User: A phenylalanine sits beside a proline in a surface loop of my target, azurin from a Bacteroidota bacterium. What suits a minibinder covering that patch?

Target: MDDGVRTIEIFGTDDMRFAVAEAGEGLATEGMSKGYMILTAIEAAPGEELRITLNTESMLPATAMSHNWALLALGTDTDGFARASITARENGYISPDYADQVIAHTAMLGAGQTDTITFTVPSEPGEYDYICSFPGHYAGGMVGKLIVQ

Starting binder: MTKEELKIAKAVFLILKNYRHSKKGRKTFKEEFEEILDHYKEALLEDGYDEESVNQLFKILKAIVKAILQ

Predicted structure:
């Protein structure tokens, strides 16, 4: 899939981390999860087209262990979003109350499932939170930054 | 405990482990974790897991979690 769009392949692990198989420009990593490098930040330019592929790597049932990648608008109450999303199973654990503050998100993915999204990086510079909104995962540290600069 | 029940228990305890080691989780810890457990149970029932088995498993899990978080 080489159409010139910057693509980042991310793995969601049973340790509840976002991780990557290889280092790359604009990717900050720290530590390891299930043989992948834990992804802590993505650097991107304002207005850049960015493609995210999320793969869920899990040995656990989807009902109990699934992942999404959800990017929030600058200034969003991320703790509040994650807490409110616990009861939003019918909407893929994306709280309808925060719908206008979610810039982009993948589907909620169980073991062996993959989803790819493409979005335009926001024009306002800053550190945007992305999380997994599956119940308990953000609270357990499944979060990173999209650094727009 | 069946093989499947052990996997569900593992998923719950992974969240608890991460909470106990997370600087971000301690402030809302007990109340939020109880909500999380309730939704795990509800989701399992919605997905057709055996009700008697799920009820018994979560009775045990809630008791253990309460003892740890006391």
């Amino acid at each position: 899939m080489d159409d010139g769009v910057r693509t980042i392949e991310i793995f969601g692990t049973d340790d509840m981390r976002f991780a990557v198989a290889e280092a790359g420009e604009g990717l900050a990593t720290e530590g390891m999860s299930k043989g992948y490098m834990i992804l802590t930040a993505i650097e991107a330019a304002p207005g850049e087209e960015l493609r995210i592929t999320l793969n869920t790597e899990s040995m656990l049932p989807a009902t109990a262990m699934s992942h999404n990648w959800a990017l929030l608008a600058l200034g969003t109450d991320t703790d509040g979003f994650a807490r409110a999303s616990i009861t939003a199973r019918e909407n893929g654990y994306i709280s309808p109350d925060y719908a206008d503050q979610v810039i982009a998100h993948t589907a909620m993915l169980g073991a062996g499932q993959t989803d790819t999204i493409t979005f335009t990086v926001p024009s306002e510079p800053g550190e945007y939170d992305y999380i997994c909104s599956f119940p308990g995962h953000y609270a357990g540290g499944m979060v990173g930054k999209l650094i727009v600069q | 405990m069946t093989k499947e029940e052990l996997k569900i228990a593992k998923a719950v305890f992974l969240i608890l482990k991460n909470y106990r080691h997370s600087k971000k989780g301690r402030k809302t810890f007990k109340e939020e974790f109880e909500e999380i457990l309730d939704h795990y149970k509800e989701a399992l029932l919605e997905d057709g897991y055996d009700e008697e088995s799920v009820n018994q498993l979560f009775k045990i899990l809630k008791a253990i979690v309460k003892a740890i978080l006391q």

Reply: The structures and binding changes here are computational predictions, not observations. That phenylalanine, target F134, lies in a largely nonpolar patch flanked by target R83 and R89. The binder covers it with its first two helices.

User: Binder I36, in helix 2, rests against target I86, P135 and G136. What does I36Q do?

Reply: Predicted binding is much weaker. Q36 keeps P135 and hydrogen-bonds to the G136 backbone, but leaves I86. A long polar side chain probably fits this spot poorly.

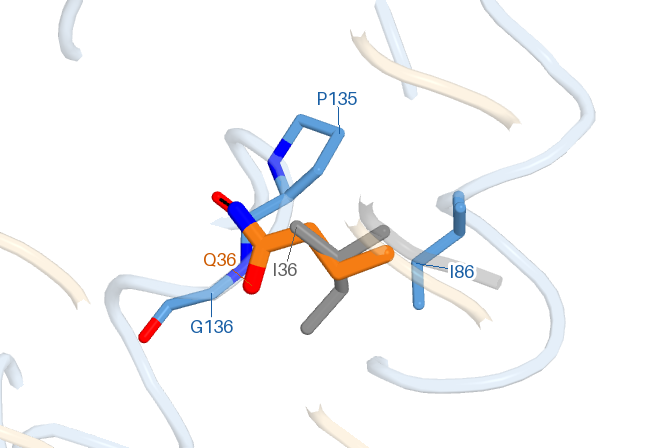
I36Q by target I86, P135 and G136, with the old side chain gray, the new orange and target residues blue. Dashes in these pictures mark polar contacts in a single prediction; the discussion ignores those that don't recur across predictions.

User: What about E31A with A43Q? In helix 2, E31 grazes target R83, while A43 meets target R89 through packing and a backbone hydrogen bond.

Reply: This design comes out far behind in the prediction. Q43 reaches target T63, R89 and Y93, but binder L44 and D47 stop packing against T63. Its bulk may displace them, though neither replacement is isolated.

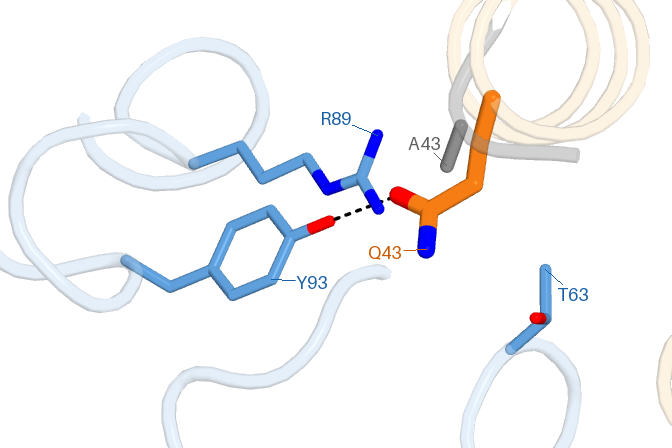
A43Q beside target T63, R89 and Y93.

User: Binder Y40 contacts target A64, F134 and P135, hydrogen-bonding to the A64 backbone. And Y40K?

Reply: Computed binding holds level, so Y40 stays. Lysine trades those contacts for a hydrogen bond to the P135 backbone, suggesting the ring is dispensable.

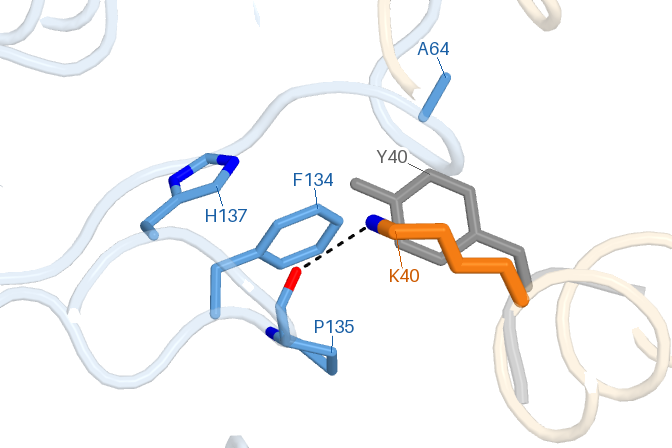
Y40K near target A64, F134 and P135.

User: Y49, in a binder loop, only brushes target P61 and T63. How does Y49I fare?

Reply: It is expected to hurt greatly. I49 has no lasting target contact, and binder H39 and A43 lose target I86 and R89, respectively. Tyrosine may help position helix 2.

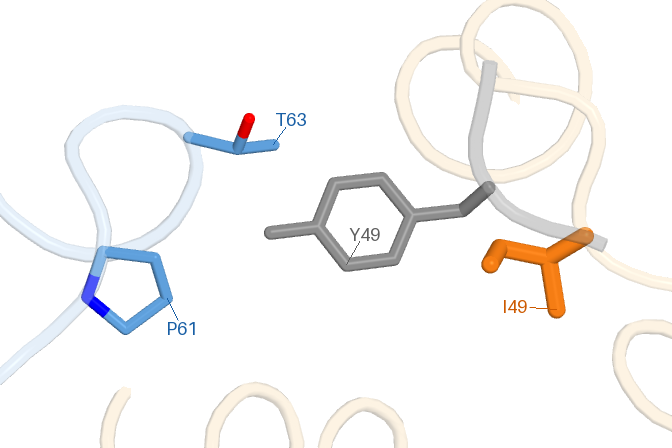
Y49I with target P61 and T63.

User: Suppose E31Q accompanies D47P? Binder E31 skims target R83, while D47 hydrogen-bonds to target T63 and pairs with R89.

Reply: Computed binding goes down sharply. Q31 sits free, P47 hardly reaches T63, and binder A43 and L44 lose their contacts. Proline plausibly distorts the helix end, although the replacements are not separated.

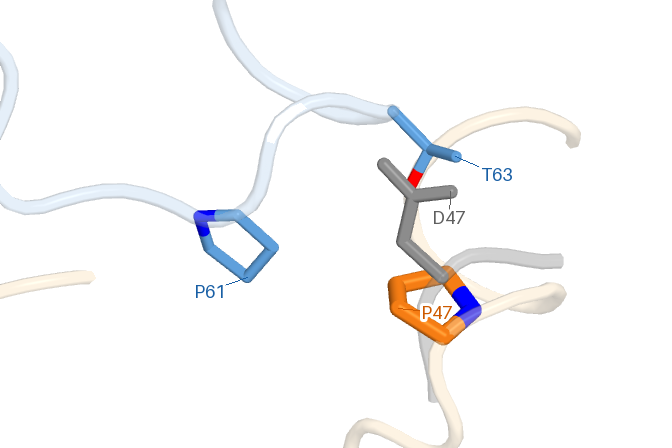
D47P by target P61 and T63, with the old binder overlaid on the new pose.

User: And L14W with L44N? L14, in helix 1, lightly touches target D14, M16, L60 and M65; L44 leans on target T63.

Reply: The design is far inferior by the score. No reliable bound arrangement emerges, so contacts cannot explain why.

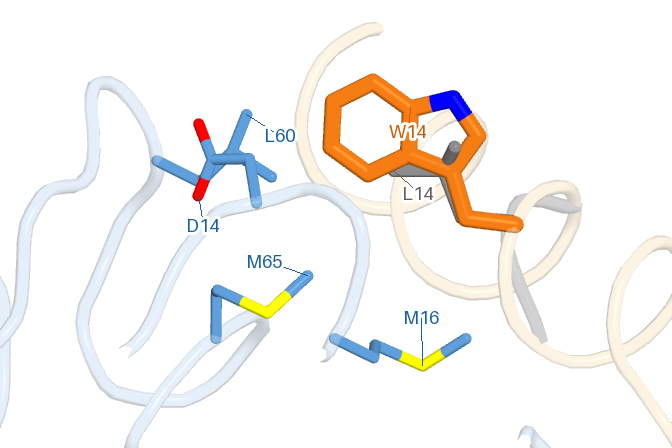
L14W with target D14, M16, L60 and M65.

User: T28, early in helix 2, just reaches target R83. What happens with T28M?

Reply: Predicted binding is stronger, making this the working design. M28 lies against target D79, Y138 and A139, while binder K24 gains a salt bridge to D79. The longer, flexible side chain probably covers surface that threonine cannot reach.

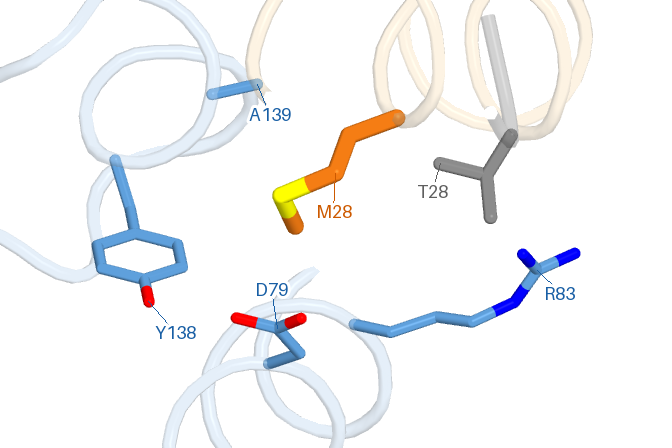
T28M among target D79, R83, Y138 and A139.

User: Y19, in helix 1, now lacks a steady target partner. What of Y19V?

Reply: The prediction is essentially unchanged, and Y19 stays. Valine touches target A139, but losses elsewhere may offset that.

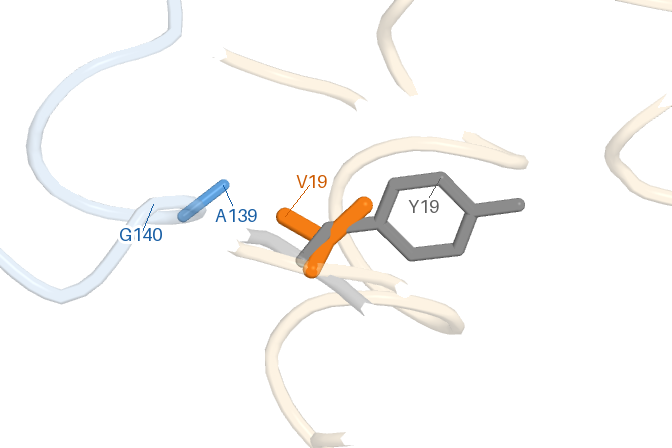
Y19V beside target A139 and G140.

User: How about I36T with H39T? Binder I36 touches target I86 and P135; H39 touches target I86, T87 and Y93, hydrogen-bonding to the I86 backbone.

Reply: The pair comes out ahead in the prediction and is kept. T36 retains P135, T39 retains all but T87, and binder E35 regains a salt bridge to target R83. Smaller side chains may let the helix settle, though neither earns credit alone.

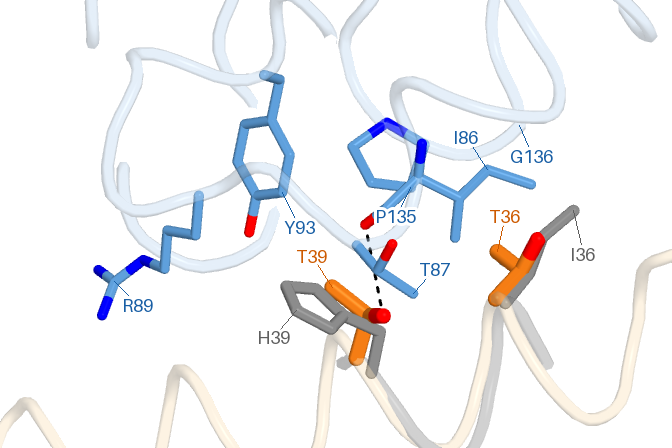
I36T and H39T near target I86, T87, Y93 and P135.

User: Consider K7R, F29R and E35L. Binder K7 lies along target L60 and P61, F29 grazes target A139, and E35 contacts target R83, I86 and T87.

Reply: Computed binding goes down. R7 adds a hydrogen bond to the target M59 backbone, R29 has no steady partner, and L35 keeps only I86 and T87. Lost salt bridges to target R83 and D79 may outweigh the gain.

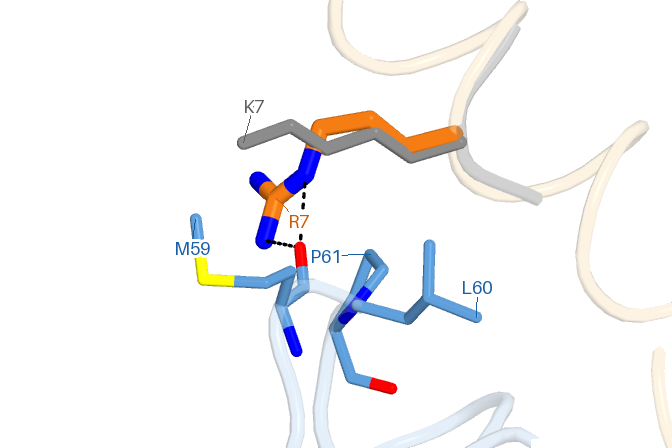
K7R by target M59, L60 and P61.

User: Binder R26, in helix 2, makes no persistent target contact. Does R26F matter?

Reply: The designs are about even by the score, so R26 stays. Phenylalanine finds no partner either, which likely explains the tie.

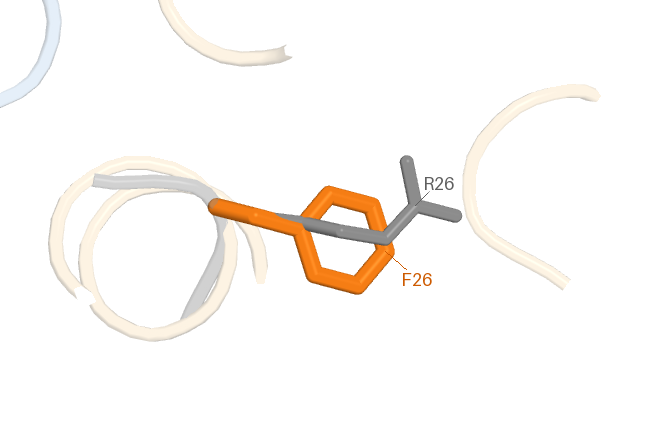
R26F, with no target residue close enough to draw.

User: What about K7L, I15M and Y49E? Binder K7 meets target L60 and P61, I15 meets target M16 and G136, and Y49 brushes target P61 and T63.

Reply: Together they are expected to hurt. L7 and M15 keep the same partners, while E49 makes no stable contact. Losing the tyrosine is a plausible cause, given Y49I, but is not isolated here.

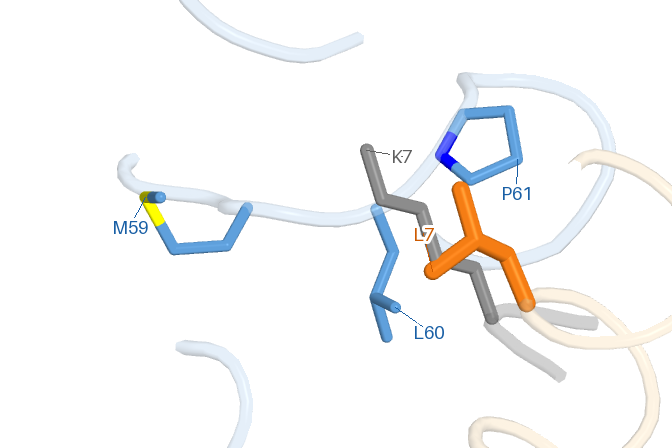
K7L beside target M59, L60 and P61.

User: And Y19V, R26F and Y40L together? Binder Y19 skims target A139 and G140, R26 sits free, and Y40 contacts target A64, F134 and P135, now hydrogen-bonding to the P135 backbone.

Reply: Computed binding goes up, and all three enter the working design. V19 meets A139, F26 stays free, L40 rests on F134, and binder A11 gains target M65. Compact nonpolar packing may suit this patch. Y19V and R26F were neutral separately, which hints at leucine, but the combination could matter.

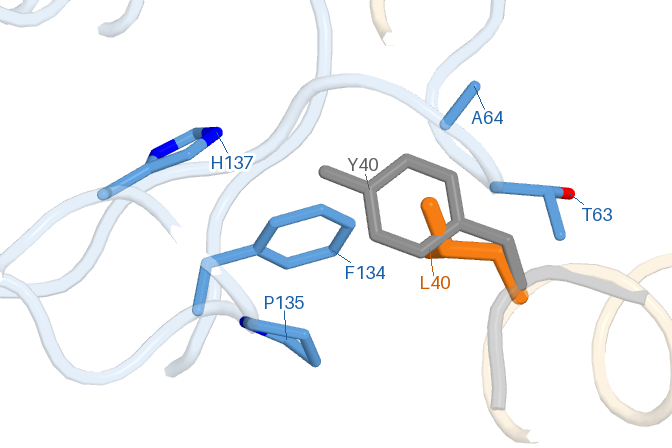
Y40L near target A64, F134 and P135.

User: What follows from I8V, L14Q and E46R? Binder I8 grazes target P61 and A64, L14 touches target D14, and E46 pairs with target R89.

Reply: Predicted binding is about the same, and none is kept. V8 meets A64, Q14 spans target D14, D15 and M16, and R46 pairs with target E90 instead. Those gains may merely balance the bonds lost at R89.

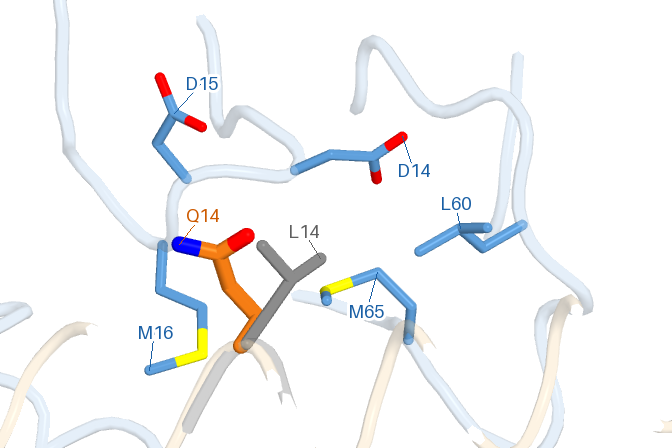
L14Q among target D14, D15 and M16.

User: Binder D47 still bonds to target T63 and R89. How does D47F do?

Reply: It draws level in the prediction, so D47 stays. The ring lies against T63, perhaps compensating for the lost polar bonds.

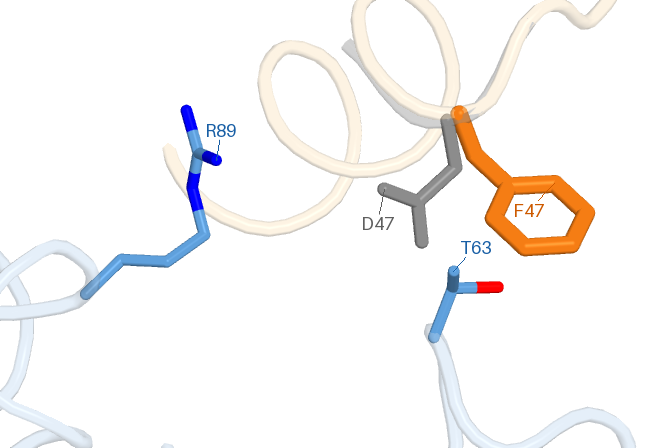
D47F beside target T63 and R89.

User: And V19R, A43T and D47T? Binder V19 touches target A139, A43 meets target R89, and D47 links target T63 and R89.

Reply: Predicted binding is far weaker. R19 scarcely reaches A139, T43 contacts T63 and R89 and hydrogen-bonds to target Y93, and T47 only rests on T63. Binder K24 also loses target D79 and Y138. Crowding at binder position 43 and lost salt bridges may both contribute.

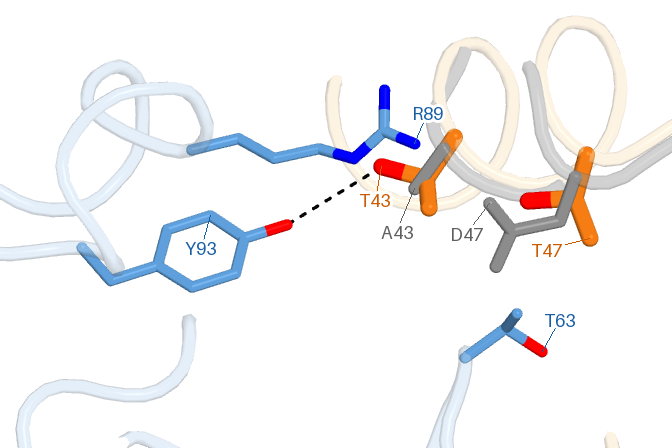
A43T and D47T by target T63, R89 and Y93.

User: Which design is best overall?

Reply: The one carrying Y19V, R26F, T28M, I36T, H39T and Y40L, far ahead of the start in the prediction: MTKEELKIAKAVFLILKNVRHSKKGFKMFKEEFEETLDTLKEALLEDGYDEESVNQLFKILKAIVKAILQ

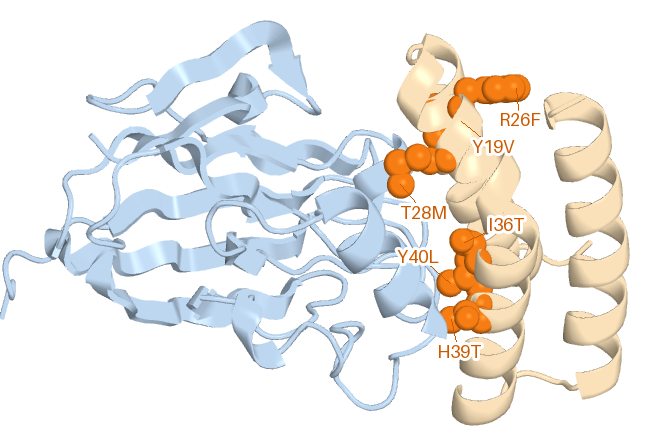
The final complex, with the target pale blue, the binder pale orange and side chains changed from the start as orange spheres.

User: What does this target want from a binder?

Reply: The predictions favor modest nonpolar side chains in the middle: binder A11 on target A64 and M65, I15 on target M16, and L40 on target F134. Methionine at binder position 28, reaching target Y138 and A139, is the only gain traced to a single replacement. Threonines at binder positions 36 and 39 are favored as a pair.

Around the rim, the favored design pairs binder K24 with target D79, E35 with target R83, and E46 and D47 with target R89, although the R89 salt bridges appear exchangeable for other contacts.

On the binder, the predictions argue against glutamine at 36 and against replacing Y49, however little it touches. Less certainly, since these came in combinations, they disfavor enlarging A43, proline at 47, and L14W with L44N.